User: The target is a cupin domain-containing protein from Mycobacteriaceae, and the binder is a nanobody. Both are numbered sequentially along the chain shown.
Target sequence: MLLAGPASATPGTGVQVETLSKNTVNGVDYIVTQITVAPGGGTGWHYHPGEVFGFIKEGTMTHYGPNCLVDDVFATGVPVKEGVGPGFVHNGRNEGSTPLVMEVVYINPVGTPLSVEVPEPENCTIP
Starting design: EVQLVESGGGLVQAGGSLRLSCVASGITYGTLFMAWYRQPPGNERDWVATILVDAPSYADSVKGRFTVSRDNAKNTLYLQMNSLEPEDTATYYCWDGRARIWGQGTLVTVSS

Folding the sequences together gives this model.
Amino acid sequence: MLLAGPASATPGTGVQVETLSKNTVNGVDYIVTQITVAPGGGTGWHYHPGEVFGFIKEGTMTHYGPNCLVDDVFATGVPVKEGVGPGFVHNGRNEGSTPLVMEVVYINPVGTPLSVEVPEPENCTIP
Amino acid sequence: EVQLVESGGGLVQAGGSLRLSCVASGITYGTLFMAWYRQPPGNERDWVATILVDAPSYADSVKGRFTVSRDNAKNTLYLQMNSLEPEDTATYYCWDGRARIWGQGTLVTVSS
């Protein structure tokens, strides 16, 4: 598995990322992105070293936790907040038939990656 | 501690306009993730509009009629509602997505 750097355009399968804004205040980056996931695609397995929150703009996200089970399903308009740190490995997938669009804010100390890609959890096979 | 107070609801004729306000207090930094939801009588709470930093988004049912905006100097979120219809009748709630808290709501009644 190869690690992508910050602001990677395609960190998963069928994923398109657009940076909407980036501001740095007192050594902290505030980065807003729009993430589009094609049907059948997903973000891949990762965690965030900083705070991440946002909402589902279109479609539905199926959210998998580190035990490889669905731990939530986020419909259009629903807010999302991810855990911080390597204990909160997750994979957000589009199991629907229309595009999934999310808009999120990353709050990160300057010089830290927005996400850290990790291997698929043990005994986990998600399409 | 963050608190949200909505205001500006009331009774309005179909085709009319209202502007809702949501004042956030207890914030040491400007609000980053604010949203409006509404609960029509006897129904579940529905998403209306979100503003993430400065990027607004709208539910299909309100696009072109409603505008969400904010004034960060006043920690205030606005919802301008134009061309109101009876199906817009609901209690409107402000939501802060970072703090994950609701306001108490403000009632909007649109009469035909």
């Amino acid at each position: 598995m190869l690690l992508a750097g910050p602001a990677s355009a395609t960190p998963g399968t069928g994923v398109q990322v657009e940076t909407l804004s980036k501001n740095t205040v007192n050594g902290v980056d505030y980065i807003v992105t729009q993430i589009t996931v094609a049907p059948g695609g997903g973000t891949g397995w990762h965690y965030h070293p900083g705070e991440v929150f946002g909402f589902i703009k279109e479609g539905t996200m199926t959210h998998y936790g580190p035990n490889c089970l669905v731990d939530d399903v986020f419909a259009t308009g629903v807010p999302v907040k991810e855990g911080v740190g390597p204990g909160f490995v997750h994979n957000g997938r589009n199991e629907g038939s229309t595009p999934l669009v999310m808009e999120v804010v990353y709050i990160n100390p300057v010089g830290t990656p927005l996400s850290v890609e990790v291997p698929e959890p043990e005994n986990c096979t998600i399409p | 501690e963050v608190q949200l107070v909505e205001s500006g609801g009331g009774l309005v004729q179909a085709g009319g306009s209202l502007r809702l306000s949501c004042v956030a207090s207890g914030i040491t930094y400007g609000t980053l993730f604010m949203a409006w939801y509404r609960q029509p009588p006897g129904n579940e709470r529905d998403w209306v509009a979100t503003i993430l930093v400065d990027a607004p988004s709208y539910a299909d049912s309100v696009k072109g009629r409603f505008t969400v905006s904010r004034d960060n100097a006043k920690n205030t979120l606005y919802l301008q509602m134009n061309s109101l219809e009876p199906e817009d009748t609901a209690t409107y709630y402000c939501w802060d997505g970072r703090a994950r808290i609701w306001g108490q709501g403000t009632l909007v009644t649109v009469s035909s």
How does the starting design sit?

Reply: Mostly on a strand-rich face of the target. In CDR1, binder Leu32 and Phe33 lie against target Tyr30, Phe53, Gly54, Phe55 and Pro79. In CDR2, Thr50 and Ser57 meet target Phe55, while Leu52 and Val53 reach Val32, with Leu52 also touching Glu103, Val104 and Val105. In CDR3, Trp95 covers target Pro79, and Arg98 forms a salt bridge with Glu51, touches Phe53 and hydrogen-bonds to Lys81 through its backbone. Framework Tyr37 and Trp47 add contacts around target Gly77. The structures and the binding outcomes discussed here are all computed; none has been measured in a laboratory.

User: Take p.Phe33Trp in CDR1. Phe33 touches target Phe53, Gly54, Phe55 and Pro79. Does a larger aromatic ring fit?

Reply: The mutation is predicted to be strongly damaging, so Phe33 stays. Trp33 keeps Phe53, Gly54 and Pro79 but loses Phe55, even though binder Ser57 gains a hydrogen bond to target Glu103. The likely problem is Trp's extra bulk.

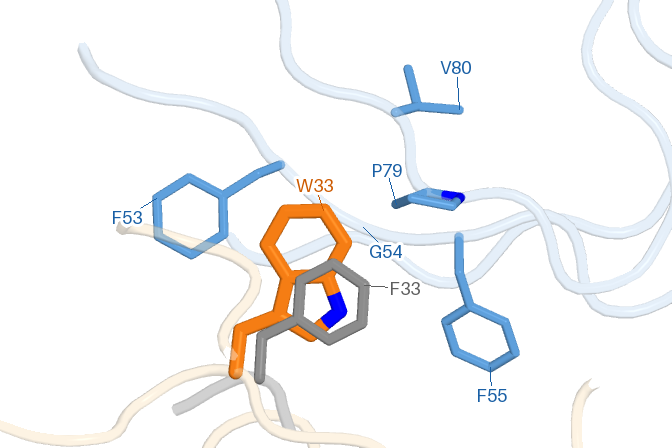
Close-up of p.Phe33Trp, with the old side chain gray, the new one orange, and target Phe53, Gly54, Phe55, Pro79 and Val80 blue. In every panel, a dashed line is a polar contact in that particular model; some don't hold up in repeat predictions, and the text doesn't count them.

User: Next is p.Ala55Val in CDR2. Ala55 makes only slight contact with target Glu103. What does a somewhat larger aliphatic side chain do?

Reply: This mutant is a better predicted binder and becomes the working design. Val55 now touches target Leu20 and Val32, and binder Ser57 gains a hydrogen bond to Glu103. A plausible reason is the added hydrophobic contact.

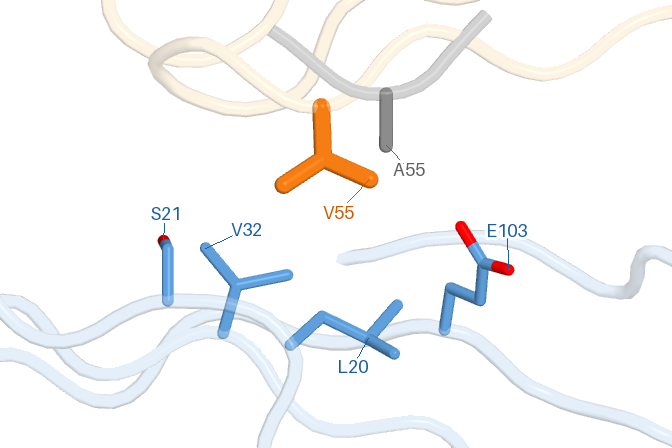
Close-up of p.Ala55Val, with target Leu20, Ser21, Val32 and Glu103.

User: On that background, consider p.Thr50Asp. Thr50, in CDR2, rests against target Phe55. Could an acid find a partner nearby?

Reply: It does, yet the mutation is expected to reduce affinity, and the working design keeps Thr50. Asp50 still touches Phe55 and forms a salt bridge with target Lys57, but it also sits close to Glu103, another negative charge. That repulsion may contribute. Binder Phe33 shifts too, trading Gly54 and Pro79 for Val105 and Ile107.

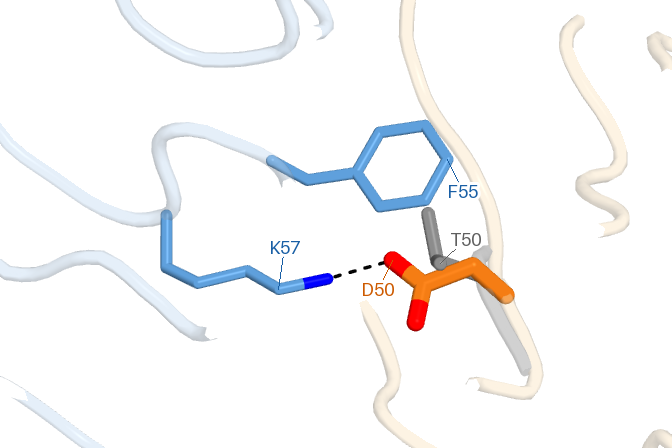
Close-up of p.Thr50Asp, with target Phe55 and Lys57.

User: One mutant combines p.Phe33Leu and p.Leu52Arg. Phe33 touches target Phe53, Gly54 and Pro79; Leu52, in CDR2, touches Val32, Gly54, Glu103, Val104 and Val105. How does the pair fare?

Reply: It is far inferior by the score, and neither mutation is kept. The model gives no reliable placement for either new side chain, so there are no new contacts to interpret. Placing a charge where Leu52 meets several valines looks unfavorable, but this mutant can't divide the blame between the two positions.

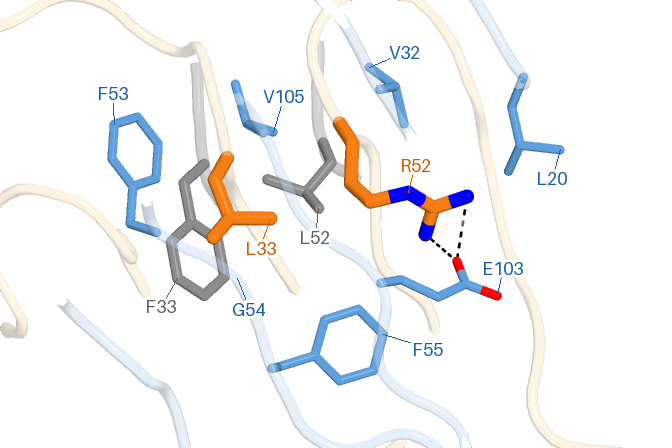
Close-up of p.Phe33Leu with p.Leu52Arg, showing target Leu20, Val32, Phe53, Gly54, Phe55, Glu103 and Val105.

User: What about p.Arg98Phe in CDR3? Arg98 has its salt bridge with target Glu51 and also lies against Phe53.

Reply: The mutation is predicted to be tolerated, with no clear change, so the working design keeps Arg98. Phe98 gives up the salt bridge but touches target Phe53 and Ile107. Hydrophobic and aromatic contact may roughly repay the lost charge pairing.

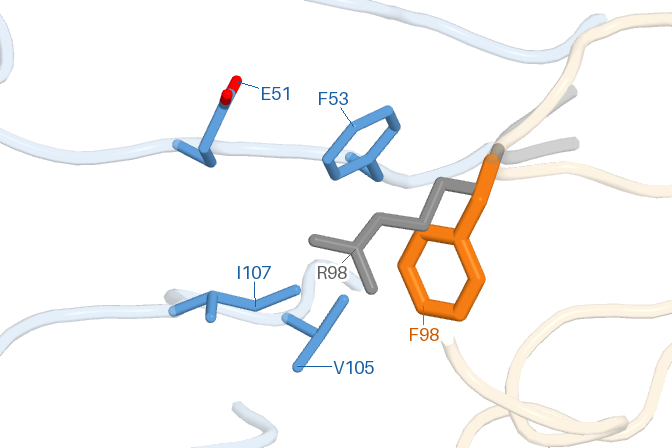
Close-up of p.Arg98Phe, with target Glu51, Phe53, Val105 and Ile107.

User: Now p.Ser57Ile, at the far end of CDR2. Ser57 touches target Phe55 and Lys57 and hydrogen-bonds to Glu103. Would a greasy side chain do better there?

Reply: It is predicted to destabilize the complex strongly, and Ser57 remains. Ile57 still touches target Phe55, Lys57 and Glu103, but cannot make the side-chain hydrogen bond. Losing that polar link beside a charged residue is a likely cost.

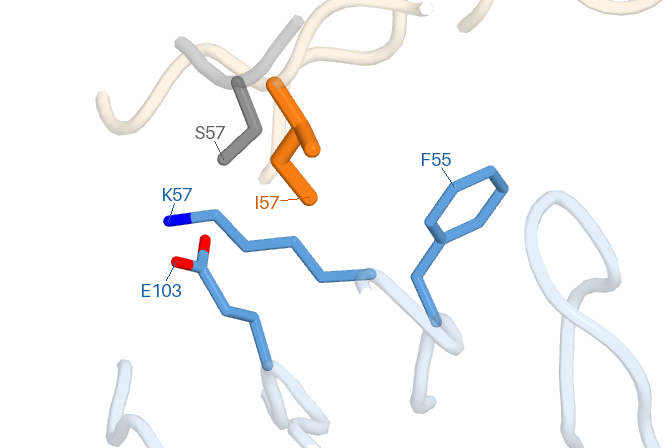
Close-up of p.Ser57Ile, with target Phe55, Lys57 and Glu103.

User: p.Val53Leu is a gentler mutation in CDR2. Val53 touches target Val32 and Val105. Does the longer side chain matter?

Reply: Hardly: the mutant is about level with the working design, which stays as it is. Leu53 keeps Val32 and swaps Val105 for Tyr30. Both side chains are aliphatic, which probably explains the small effect.

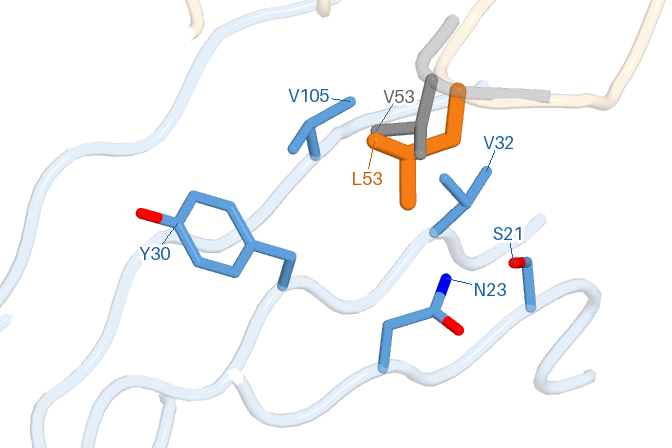
Close-up of p.Val53Leu, with target Ser21, Asn23, Tyr30, Val32 and Val105.

User: Back to position 57, with p.Ser57Pro. The old Ser57 contacts are the same: target Phe55, Lys57 and the hydrogen bond to Glu103.

Reply: This mutant is a much poorer predicted binder, so Ser57 is retained. Pro57 touches only Phe55. Like Ile, its side chain cannot hydrogen-bond to Glu103, which again suggests that polarity matters here.

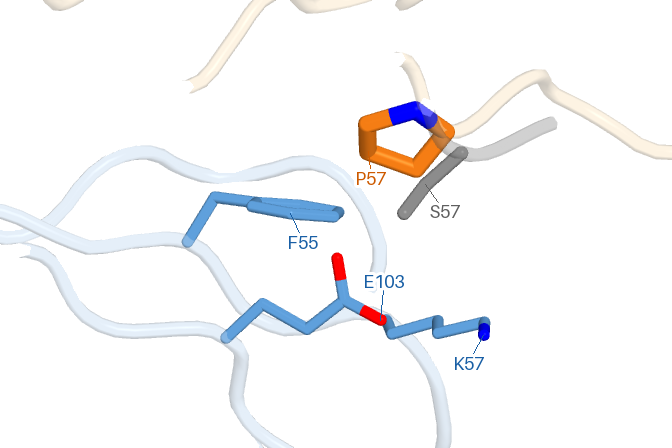
Close-up of p.Ser57Pro, with target Phe55, Lys57 and Glu103.

User: How about p.Thr31Leu in CDR1? Thr31 has no steady contact with the target.

Reply: The prediction shows essentially no difference, and Thr31 stays. Leu31 finds no lasting target contact either, so a neutral result is unsurprising.

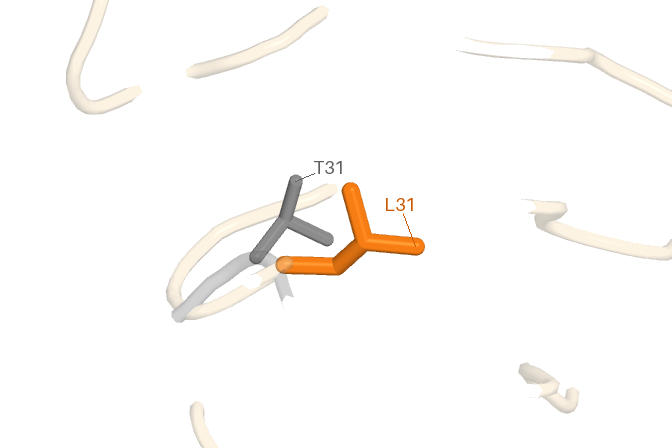
Close-up of p.Thr31Leu, where no target residue is near enough to be drawn.

User: Position 55 again, this time p.Val55Trp. Val55 touches target Leu20 and Val32. Does still more hydrophobic surface help?

Reply: The larger residue is tolerated but brings no predicted gain, so the working design keeps Val55. Trp55 touches Leu20 and loses Val32. Its extra size apparently buys no extra useful contact.

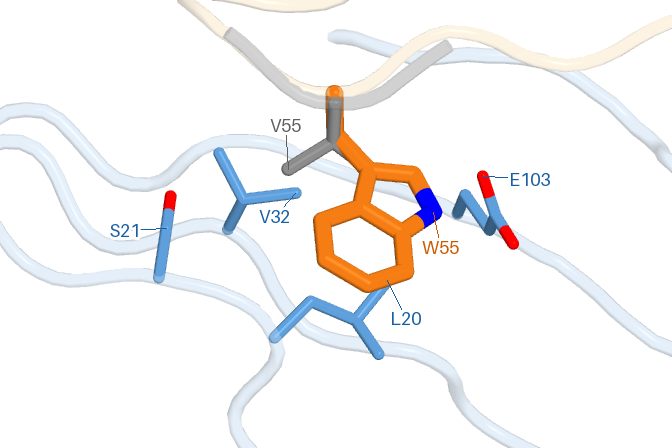
Close-up of p.Val55Trp, with target Leu20, Ser21, Val32 and Glu103.

User: Then p.Leu32Ala in CDR1. Leu32 lies against target Tyr30 and Phe53, and Ala has much less to offer them.

Reply: Even so, the mutation is predicted to be advantageous, and Ala32 joins the working design. Ala32 makes only faint contact with target Tyr30, Val105 and Ile107. Binder Arg98 gains Ile107, while Leu52 loses Val105. These contacts don't clearly explain the improvement; the smaller side chain may simply relieve crowding.

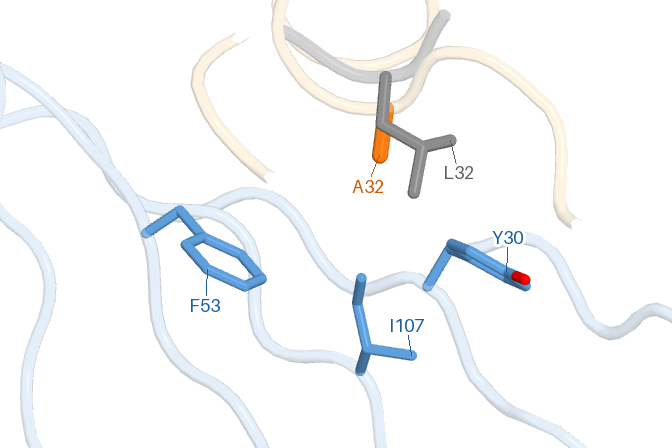
Close-up of p.Leu32Ala, with target Tyr30, Phe53 and Ile107.

User: Another mutant pairs p.Gly97Tyr and p.Arg100Gln, both in CDR3. Gly97 has no steady target contact, while Arg100 lies against target Lys81.

Reply: Together they are expected to enhance affinity, and both enter the working design. Tyr97 reaches target Phe53, Gly54, Phe55 and Pro79, and Gln100 still touches Lys81. Binder Phe33 moves to Tyr30, Val105 and Ile107, leaving Gly54 and Pro79. New aromatic contact and the removal of a positive charge near Lys81 could both help, but the pair doesn't show which matters.

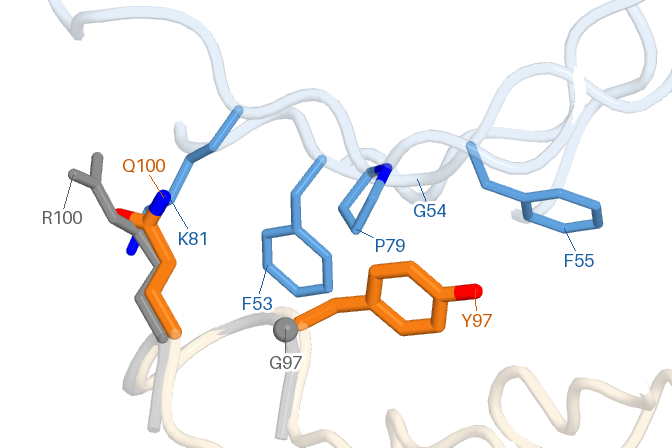
Close-up of p.Gly97Tyr with p.Arg100Gln, showing target Phe53, Gly54, Phe55, Pro79 and Lys81.

User: On this background, try p.Thr50Arg. Thr50 still touches target Phe55. Does a positive charge fare differently from Asp?

Reply: It is predicted to be severely damaging, so Thr50 stays. Arg50 keeps the Phe55 contact, but binder Leu52 loses Glu103. With Asp also unfavorable, charge of either sign seems ill suited beside this aromatic residue.

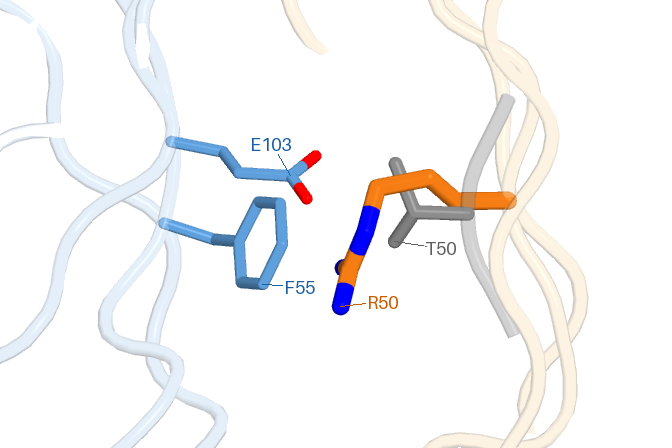
Close-up of p.Thr50Arg, with target Phe55 and Glu103.

User: And p.Tyr97Arg? Tyr97 now covers target Phe53, Gly54, Phe55 and Pro79.

Reply: By the score this mutant is far inferior, and Tyr97 is kept. Arg97 touches only Phe53 and Lys81. Binder Phe33 returns to Gly54 and Phe55 but leaves Tyr30, Val105 and Ile107. Arg loses the aromatic ring and puts a positive charge next to Lys81, a likely penalty.

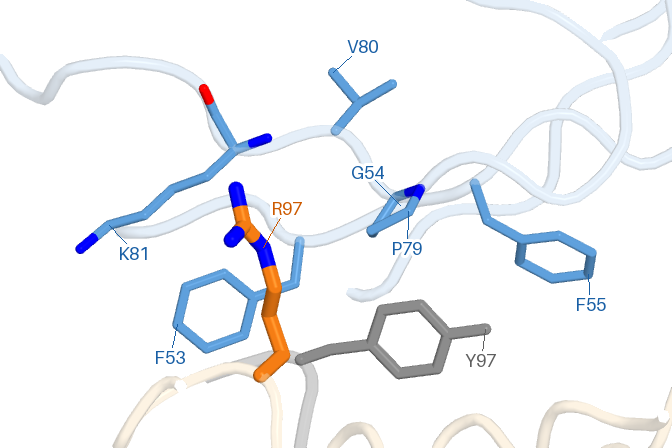
Close-up of p.Tyr97Arg, with target Phe53, Gly54, Phe55, Pro79, Val80 and Lys81.

User: Position 52 can now be tested alone, with p.Leu52Thr. Leu52 touches target Val32, Glu103 and Val105.

Reply: The mutation is expected to reduce affinity sharply; Leu52 remains. Thr52 hydrogen-bonds to Glu103 and touches Val105, but loses Val32. Binder Asp54 also loses its hydrogen bond to target Ser21. The new polar link apparently doesn't repay the lost hydrophobic contact.

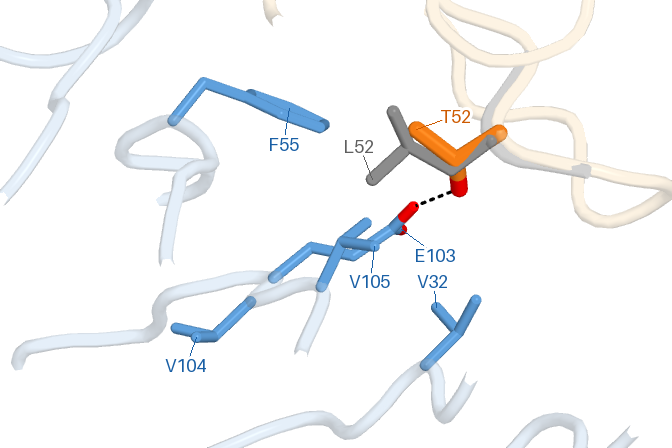
Close-up of p.Leu52Thr, with target Val32, Phe55, Glu103, Val104 and Val105.

User: Would p.Leu52Tyr do better, given the same Leu52 contacts with target Val32, Glu103 and Val105?

Reply: No, it is predicted to destabilize the complex strongly and isn't carried forward. Tyr52 keeps all three contacts and adds Phe53 and Phe55. Yet binder Val53 loses Val32, Val55 loses Leu20, and Asp54 loses its bond to Ser21. The larger ring probably disturbs its neighbors.

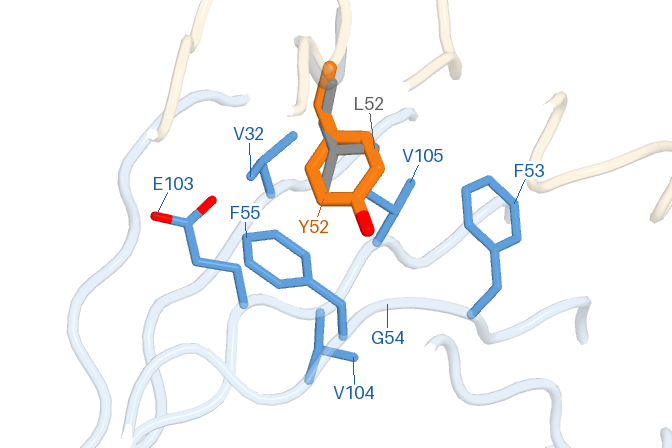
Close-up of p.Leu52Tyr, with target Val32, Phe53, Gly54, Phe55, Glu103, Val104 and Val105.

User: p.Leu52Val stays aliphatic and is only slightly smaller. Is that close enough to preserve Leu52's role at target Val32, Glu103 and Val105?

Reply: Apparently not: this is a much poorer predicted binder, and Leu52 stays. Val52 holds Val32 and Val105 but loses Glu103, while binder Val53 and Val55 both lose Val32. The shorter side chain may fill this spot less well.

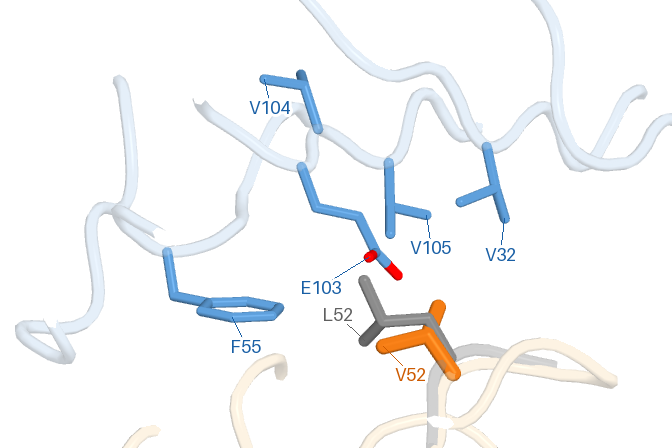
Close-up of p.Leu52Val, with target Val32, Phe55, Glu103, Val104 and Val105.

User: Next, p.Arg98Asn. Arg98 has the salt bridge with target Glu51, contacts with Phe53 and Ile107, and a backbone hydrogen bond to Lys81.

Reply: The mutation is predicted to be highly damaging, and the working design retains Arg98. Asn98 only grazes Phe53; the other contacts vanish. Asn offers neither Arg's charge nor the hydrophobic surface of Phe, tolerated here on an earlier background.

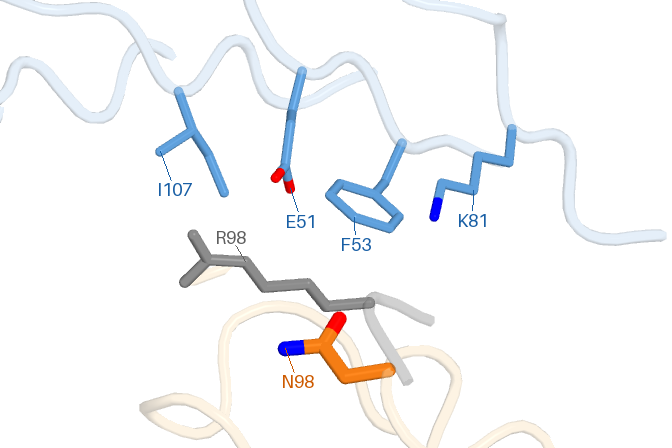
Close-up of p.Arg98Asn, with target Glu51, Phe53, Lys81 and Ile107.

User: What does p.Thr50Asn do? Thr50 touches target Phe55, and Asn is polar but uncharged.

Reply: It is tolerated, with no meaningful predicted change, so Thr50 stays. Asn50 keeps Phe55, while binder Leu52 gains Phe55 but loses Val32 and Glu103. Being neutral may be why Asn avoids the penalty seen with Asp and Arg.

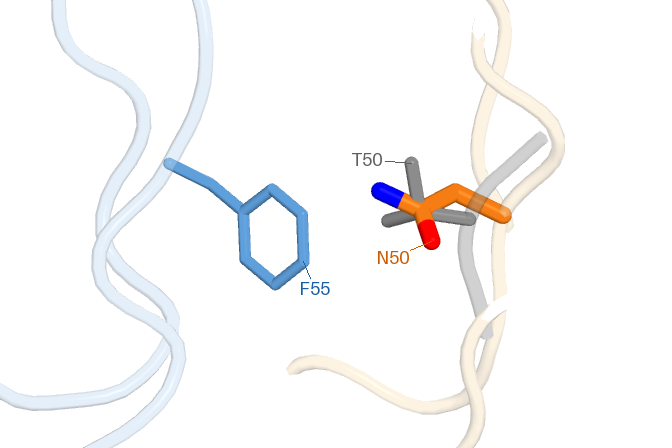
Close-up of p.Thr50Asn, with target Phe55.

User: Where does that leave the working design?

Reply: The overall best carries p.Leu32Ala, p.Ala55Val, p.Gly97Tyr and p.Arg100Gln, and is a far better predicted binder than the starting design.
Final design: EVQLVESGGGLVQAGGSLRLSCVASGITYGTAFMAWYRQPPGNERDWVATILVDVPSYADSVKGRFTVSRDNAKNTLYLQMNSLEPEDTATYYCWDYRAQIWGQGTLVTVSS

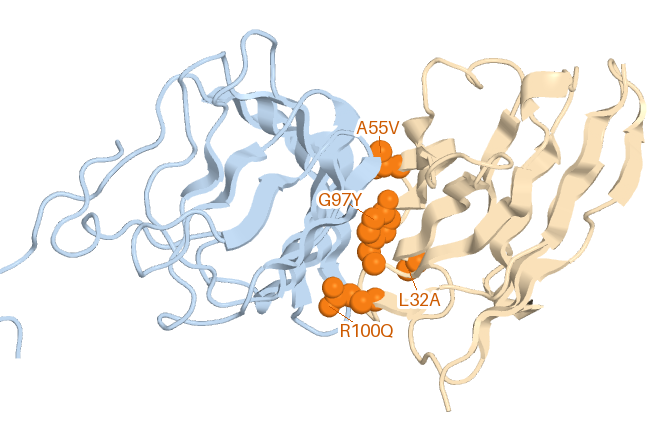
The whole final complex, with the target pale blue, the binder pale orange, and the side chains that differ from the start shown as orange spheres.

User: So what does this target want from a binder?

Reply: The predictions favor a hydrophobic core with polar groups placed precisely around it. Leu52 is the strictest position: Thr, Tyr and Val are all strongly unfavorable there. Position 55 favors Val over Ala, with no gain from Trp; position 53 accepts Val or Leu.

At position 33, keep Phe rather than Trp; Leu was tried only alongside Arg52, so its own effect is unknown. A small Ala suits position 32, though the contacts don't clearly say why. Tyr97 is strongly preferred to Arg against target Phe53, Phe55 and Pro79, but its gain over Gly was never separated from Arg100Gln.

Among the polar positions, keep Ser57 for its hydrogen bond to target Glu103, and a neutral residue, Thr or Asn, at position 50. At position 98, favor Arg, which pairs with target Glu51; Phe looked comparable on an earlier background, while Asn did poorly. Avoid charge beside Phe55, extra positive charge near Lys81, and bulk that displaces neighboring contacts.